Editing a minibinder against peroxynitrite isomerase 2

The target is peroxynitrite isomerase 2 from Mycobacterium ulcerans.

Target sequence: MPADLHPDLDALAPLLGTWAGQGAGEYPTIEPFEYLEEVVFSHVGKPFLVYAQKTRAVADGTPLHAETGYLRVPKPGQVELVLAHPSGITEIEVGTYSASGGVIEMEMVTTAIGMTPTAKEVTALSRSFRMVGDELSYRLRMGAVGLPLQHHLGARLRRKS

Starting binder sequence: GLKVYYAFDKNGNVFELVYNEDDKLISKKKVSFDTAIKNLAEKMDVSEEEVLKQIKEFKKKGASKTEYKNSKGKILAIFKDDFIPDGVVIKVIQ

The predicted pose of the binder on its target:
């Protein structure tokens, strides 16, 4: 039986569901690229959302990247993201959310990054999310491979369910 | 001051990346492999042969990053860049 939504998640309830759309990526060491993305937010009745993401190449649908983890709400207006990447890193981001006027905004920045010995070095990540109605957009900034924190990924997604 | 990086791809292309103090990219310019090696060696106060040696040793190790420190405390830092197979980013830390 599905669990009731934990009350601490009430303000973020509109995030629940499946979102799909298109994103674009850039970084100084690569050519700009586009990708298809699906994001799922779900819950199990505890004060965290389950977050899953996957991407595919626009040209041929080849799987590109995935991430999975949890978005915690430790108290009103605060969020914590715990996330794992197949590139060999884990991240903890801390930040804030606001939910008013039909708009949800979240801003987070890493406080810790774990790396396997062979992963490219990532020194910082920051994420911003904005949800209005049936649109969810985000931007990701990354400091990696010795370069400073700068824009890397952005996407606009539409609610699928 | 300005921060200068050299990005090497698998096809032999090299890009010089210049950032200002606010960590904004202000220049990305293709340069020759020889120019990049010369500039790194000059900044490190070591021979070009030493820079080439450090790049070669880094690729053998498969590590995320290496740092080579010269006698004056300057550091040649080499980073793996998985976006491009065999790609690396190199900078000198003073």
């Amino acid at each position: 039986m599905p669990a009731d939504l934990h009350p601490d998640l009430d303000a973020l309830a509109p995030l629940l569901g499946t979102w799909a759309g298109q994103g674009a990526g850039e970084y100084p060491t690569i050519e700009p690229f586009e990708y298809l993305e699906e994001v799922v937010f779900s819950h199990v009745g505890k004060p965290f959302l389950v977050y899953a993401q996957k991407t595919r190449a626009v040209a041929d649908g080849t799987p590109l990247h995935a991430e999975t983890g949890y978005l915690r709400v430790p108290k009103p207006g605060q969020v914590e993201l715990v996330l794992a990447h197949p590139s060999g890193i884990t991240e903890i981001e801390v930040g804030t959310y606001s939910a008013s006027g039909g708009v949800i905004e979240m801003e987070m920045v890493t406080t810790a990054i774990g790396m396997t010995p062979t992963a490219k070095e990532v020194t910082a990540l920051s994420r911003s999310f904005r949800m209005v109605g049936d649109e969810l957009s985000y931007r990701l900034r990354m400091g990696a491979v010795g370069l400073p924190l700068q824009h890397h990924l952005g996407a606009r997604l539409r609610r699928k369910s | 001051g300005l921060k200068v990086y050299y990005a090497f791809d698998k096809n032999g292309n090299v890009f010089e990346l210049v950032y200002n103090e606010d960590d904004k990219l202000i220049s990305k310019k293709k340069v020759s492999f020889d120019t990049a090696i010369k500039n790194l060696a000059e900044k490190m106060d070591v021979s070009e042969e030493e820079v080439l040696k450090q790049i070669k040793e880094f690729k053998k190790k498969g590590a995320s990053k290496t740092e080579y420190k010269n006698s004056k405390g300057k550091i040649l830092a080499i980073f793996k860049d998985d976006f491009i197979p065999d790609g690396v980013v190199i900078k000198v830390i003073q």

All structures and outcomes here are computed predictions, not laboratory measurements.

Trial 1 makes the edit F83D in a binder loop, where the phenylalanine rests against the target's I30, K120, M142 and H152. The bottom line on F83D is much poorer predicted binding. The variant cannot be placed on the target with confidence, perhaps because a short, charged side chain covers this partly hydrophobic patch poorly. The starting design stays.

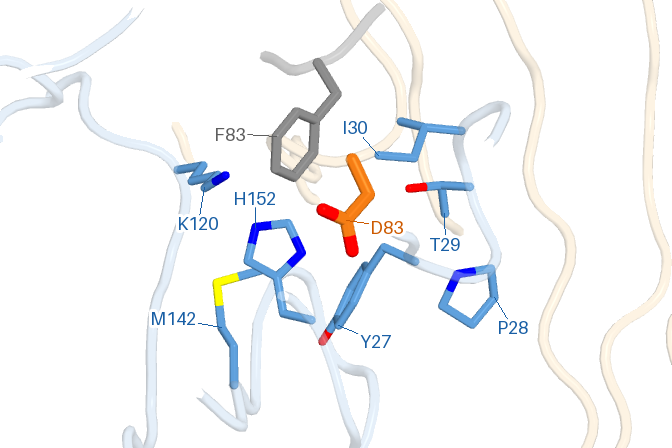
F83D is overlaid on the earlier pose, with the old side chain gray, the new one orange, and target residues including I30, K120, M142 and H152 blue. Throughout, dashed lines are the polar contacts of just the one model drawn; some don't hold up in repeat predictions, and the text doesn't count them.

Trial 2 tries F83L at the same position, together with K28R. Binder K28, on strand 3, hydrogen-bonds to the backbone of target P28. Carrying both edits, the design is predicted to bind more strongly than the start. R28 keeps that bond, touches P28 and adds a salt bridge to target E31, while L83 meets target Y27 and H152. Arginine's reach and leucine's nonpolar fit may both help. The pair is carried forward.

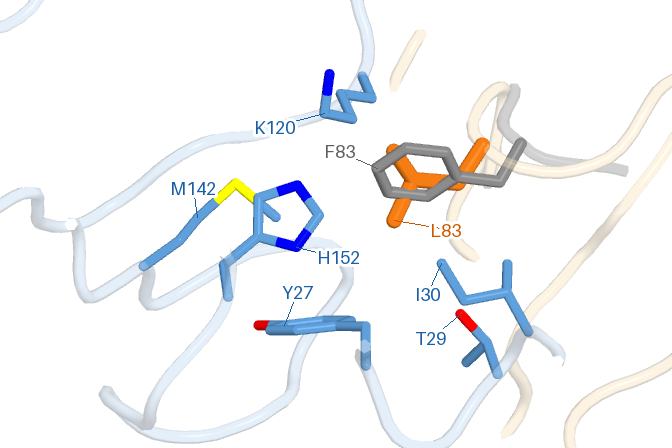
F83L is shown among target Y27, I30, K120, M142 and H152.

Trial 3 combines D23E, R28E, D82A and V89T. In the binder's loops, D23 touches target P148 and D82 pairs with target K120. On its strands, R28 pairs with target E31 and V89 touches target V145. With these edits in place, predicted binding falls sharply, and no reliable arrangement of the complex emerges. Removing two salt bridges and placing an acid near E31 is a plausible cause.

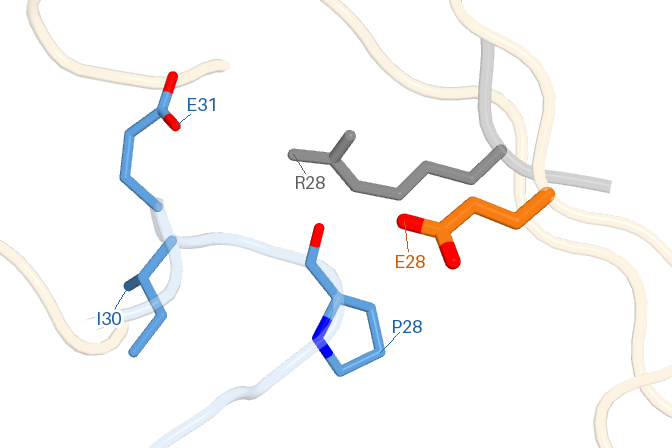
R28E is shown with target P28, I30 and E31.

Trial 4 makes F79H on binder strand 5, where the ring lies against target E121, V145 and G146. This variant is predicted to underperform the best design so far by a wide margin. Histidine still reaches V145 and G146 but loses E121, suggesting that this surface prefers the larger, more hydrophobic ring.

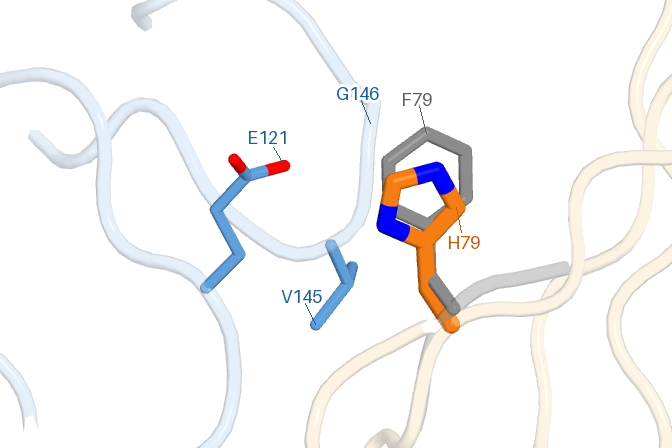
F79H is shown beside target E121, V145 and G146.

Trial 5 makes N11D at a binder loop position with no lasting target contact. The verdict on N11D is poorer predicted binding. The aspartate also makes no stable contact, and although binder S64 now touches target K120, the contacts do not explain the decline.

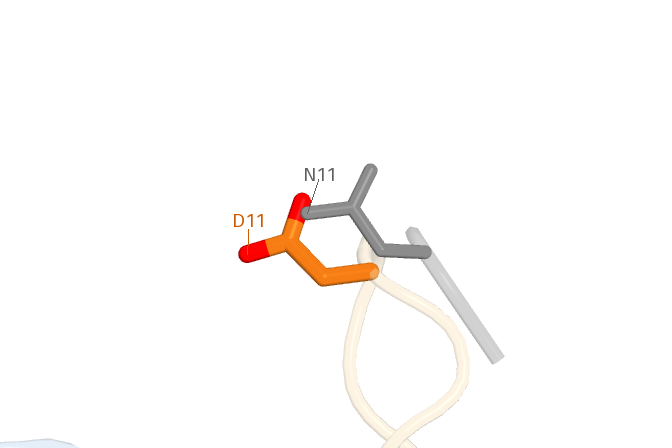
N11D is shown with no target residue near enough to draw.

Trial 6 pairs D23F with R28G. Binder D23 touches target P148, and R28 holds target P28 and E31. Carrying this pair, the design is expected to bind far more weakly than the best design so far. Its position on the target becomes uncertain. Glycine cannot make arginine's side-chain bonds and may loosen the strand, though the bulky F23 could also contribute.

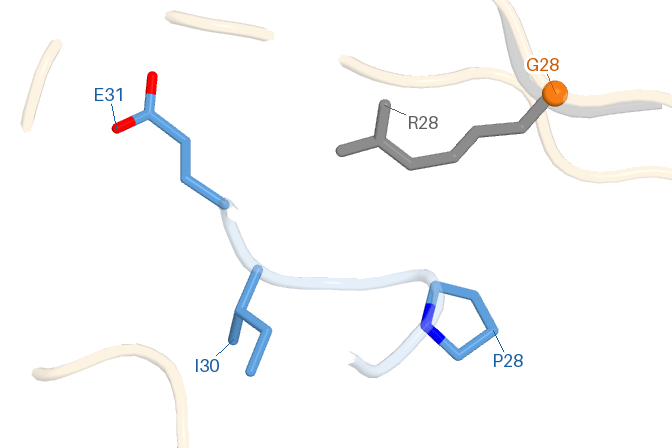
R28G is shown with target P28, I30 and E31.

Trial 7 brings F15L, K29E, K43M and I84V. Binder F15, on strand 2, only grazes target E31, and loop residue I84 touches target T29 and I30. Binder K29 and K43 make no consistent target contact. With these edits in place, predicted binding rises greatly. L15 now sits against T29, V84 keeps T29 but gives up I30, and binder E29 and M43 remain off the interface. Smaller nonpolar side chains may fit better around T29, but no edit can be credited alone. All four are kept.

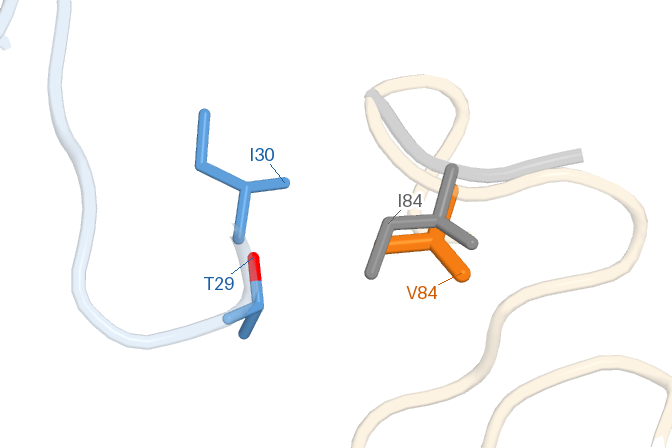
I84V is shown next to target T29 and I30.

Trial 8 makes L15I and Y19W on binder strand 2. L15 touches target T29, while Y19 lies along target L147, P148 and Q150 and hydrogen-bonds to Q150. This variant underperforms the best design so far in modelled binding. I15 only brushes target P28 and T29, W19 trades Q150 for P28, and binder K65 loses its salt bridge to target E121. The missing tyrosine hydroxyl and isoleucine's different branching may each cost something.

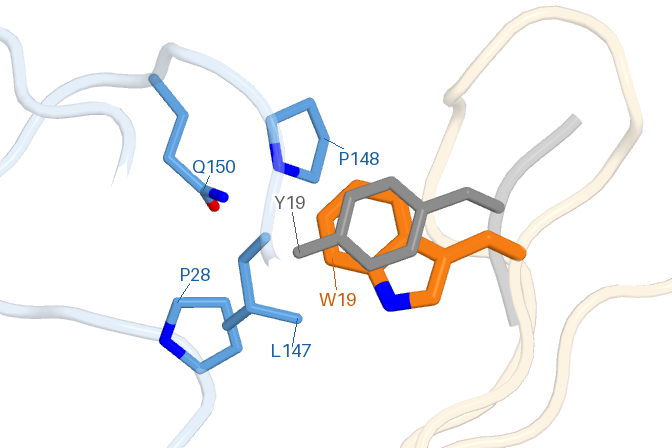
Y19W is shown with target P28, L147, P148 and Q150.

Trial 9 makes A7R on binder strand 1, where the alanine touches target T29. The bottom line on A7R is poorer predicted binding. Arginine keeps the contact and adds a hydrogen bond to the T29 backbone. Accommodating a long, charged side chain here probably costs more than that bond returns.

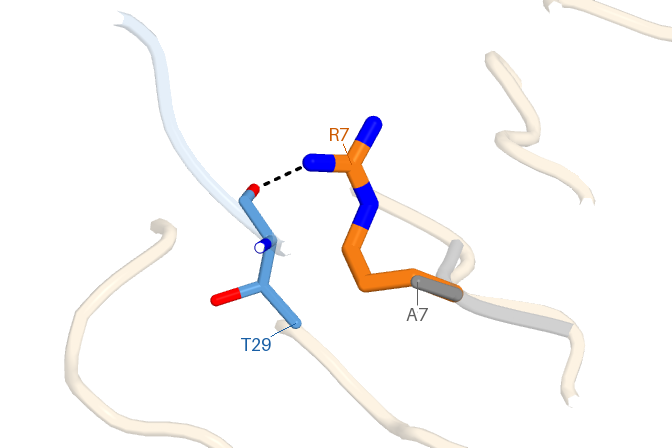
A7R is shown beside target T29.

Trial 10 combines E48P and D81A. Binder E48, in helix 2, has no regular target partner, while loop residue D81 hydrogen-bonds to target T29 and touches both it and V145. Carrying these edits, the design is predicted to be a far weaker binder than the best design so far. Neither new residue holds a target contact, and binder A7 and L15 also lose T29. D81 may therefore help position that target loop, although a proline in a helix could do separate damage.

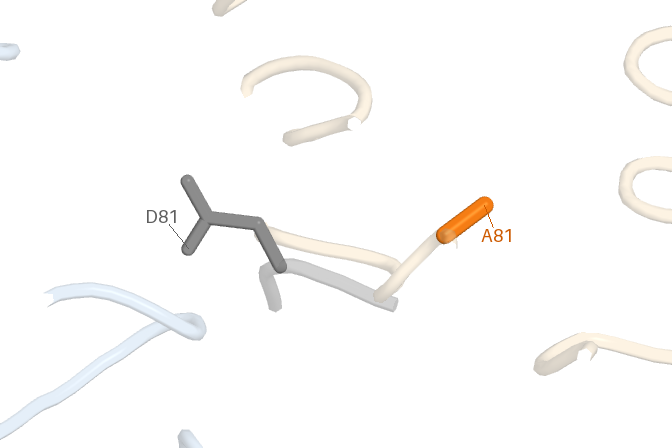
D81A is shown with the old binder overlaid on the new pose and no target residue near enough to draw.

Trial 11 makes S64G in a binder loop. The serine shares a backbone-to-backbone hydrogen bond with target P117 and also bonds through its side chain to the backbones of P117 and A119. With S64G in place, predicted binding rises. Glycine keeps only the backbone-to-backbone bond, but binder K65 settles against target E121 and L83 gains target I30. Glycine's flexibility may let the binder seat better, outweighing the lost bonds. The edit is kept.

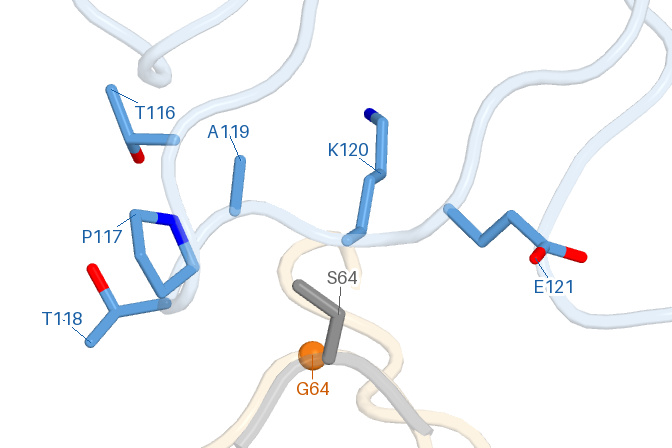
S64G is shown along target residues T116 to E121.

Trial 12 revisits L15I and Y19W and adds L25R and L83E. Binder L15 touches target T29, Y19 meets target L147, P148 and Q150, L25 touches target P28, and L83 meets target Y27, I30 and H152. This variant is predicted to fall far short of the best design so far. I15 and R25 make only glancing contact, W19 lacks L147 and Q150, and binder R28 loses target E31. E83 pairs with target K120 but leaves Y27 and H152. The new salt bridge apparently cannot offset such widespread losses.

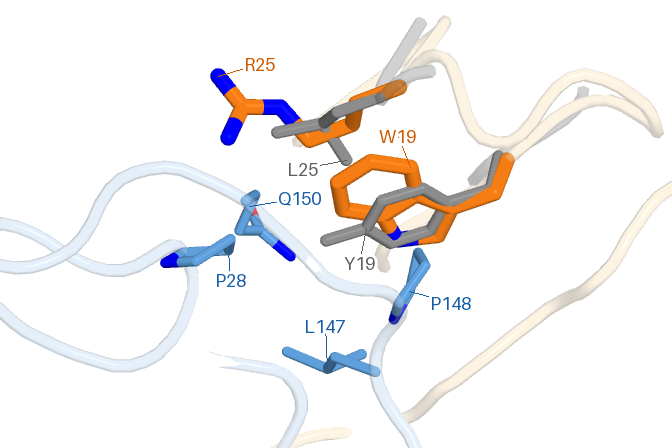
Y19W and L25R are shown with target P28, L147, P148 and Q150.

Trial 13 makes A7S, L25R, K65E and L83F. Binder A7 and L25 touch target T29 and P28 respectively, K65 on strand 4 pairs with target E121, and L83 covers target Y27, I30 and H152. The verdict on this set is much poorer predicted binding. F83 reaches more of the target and R25 hydrogen-bonds to target Q150, but S7 only skims T29, and binder Y5 loses its bond to the backbone of target G146. E65 now sits near the like-charged E121, so repulsion is a likely contributor.

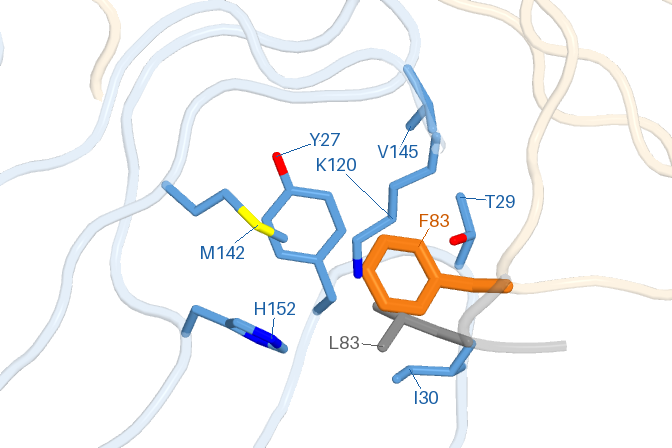
L83F is shown among target Y27, I30, K120, M142, V145 and H152.

Trial 14 combines R28K, A63V, G64R and L83D. Binder R28 bonds to target P28, I30 and E31, and A63 grazes target P117 and T118. G64 bonds to P117, and L83 covers target Y27, I30 and H152. Carrying these edits, the design is expected to bind more weakly than the best design so far. K28 keeps only the P28 bond, V63 has no lasting contact, and D83 exchanges Y27 and H152 for a salt bridge to target K120. R64 bonds to the target backbone at T116, P117 and A119, but the losses at binder positions 28 and 83 may outweigh this.

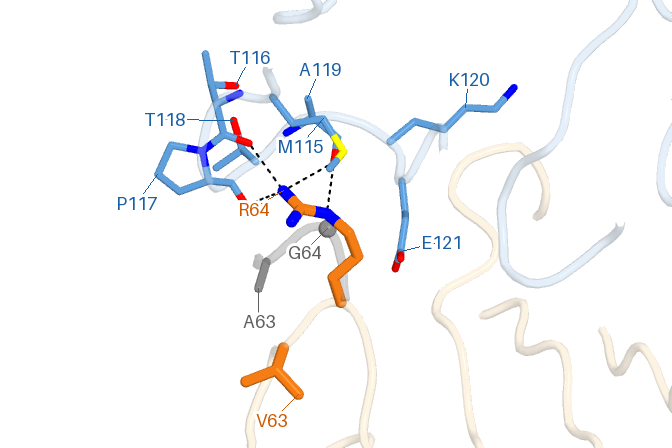
G64R and A63V are shown along target residues M115 to E121.

Trial 15 makes A7L and L17M. Binder A7 touches target T29, and L17, on strand 2, spans target P28 and L147. With both edits in place, computed binding falls steeply. L7 keeps T29, M17 shifts from L147 to T29 while retaining P28, and binder L15 loses T29. The longer side chains may crowd the space around that threonine.

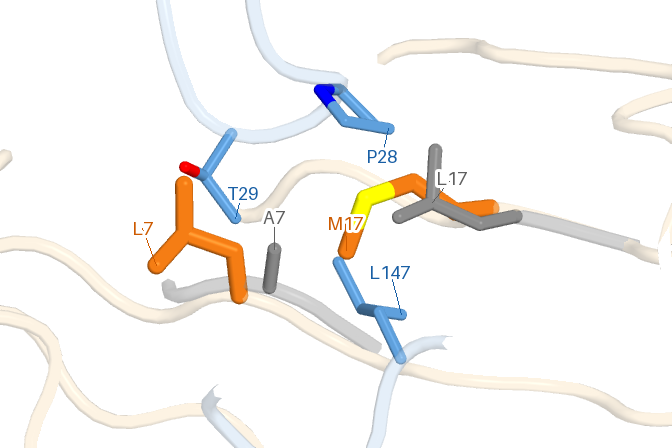
L17M and A7L are shown with target P28, T29 and L147.

Trial 16 brings A7S, G64S, V84I and P85E. Binder A7 and V84 touch target T29, G64 bonds to target P117, and P85 has no consistent partner. This variant underperforms the best design so far in predicted binding. S7 keeps T29, I84 adds target I30, and E85 stays off the interface. S64 makes only the backbone bond, while binder K65 and D81 lose their close fit against target E121 and T29 respectively. Serine may undo the seating that glycine allowed, though the edits cannot be separated.

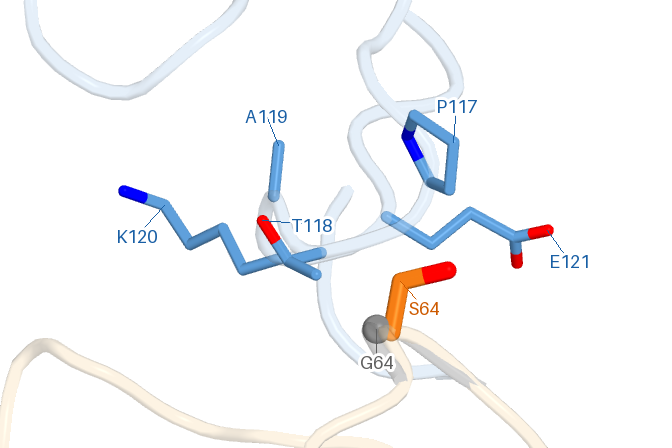
G64S is shown along target residues P117 to E121.

The best design overall comes from trial 11 and carries F15L, K28R, K29E, K43M, S64G, F83L and I84V. It is predicted to bind far better than the start, with a confidently modelled interface.

Final binder sequence: GLKVYYAFDKNGNVLELVYNEDDKLISREKVSFDTAIKNLAEMMDVSEEEVLKQIKEFKKKGAGKTEYKNSKGKILAIFKDDLVPDGVVIKVIQ

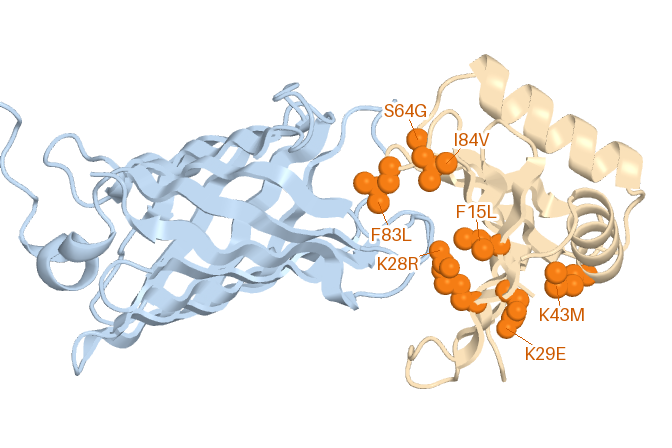
The final complex has the target in pale blue, the binder in pale orange, and side chains that differ from the start as orange spheres.

The predictions favor a binder that fits closely around the target loop from Y27 to E31. Compact nonpolar side chains at binder A7, L15 and V84 surround target T29, and binder D81 hydrogen-bonds to it. Arginine at binder position 28 reaches both the loop's backbone and E31, while leucine at 83 covers target Y27, I30 and H152.

Along target V145 to Q150, the favored design retains aromatic rings at binder Y5, Y19 and F79, with the tyrosines supplying hydrogen bonds, and nonpolar side chains at L17 and V89. Along target P117 to E121, the predictions favor glycine at binder position 64 and complementary charges, with binder K65 facing E121 and D82 facing K120.

They disfavor acids at binder positions 28, 65 and 83, bulk at 7, tryptophan at 19 and histidine at 79. Only A7R, N11D, S64G, F79H and F83D are tested alone, so the other preferences are less certain, and N11D warns that an edit without target contacts can still lower predicted binding. In these predictions, an extra hydrogen bond or salt bridge rarely pays when it comes at the expense of the existing fit.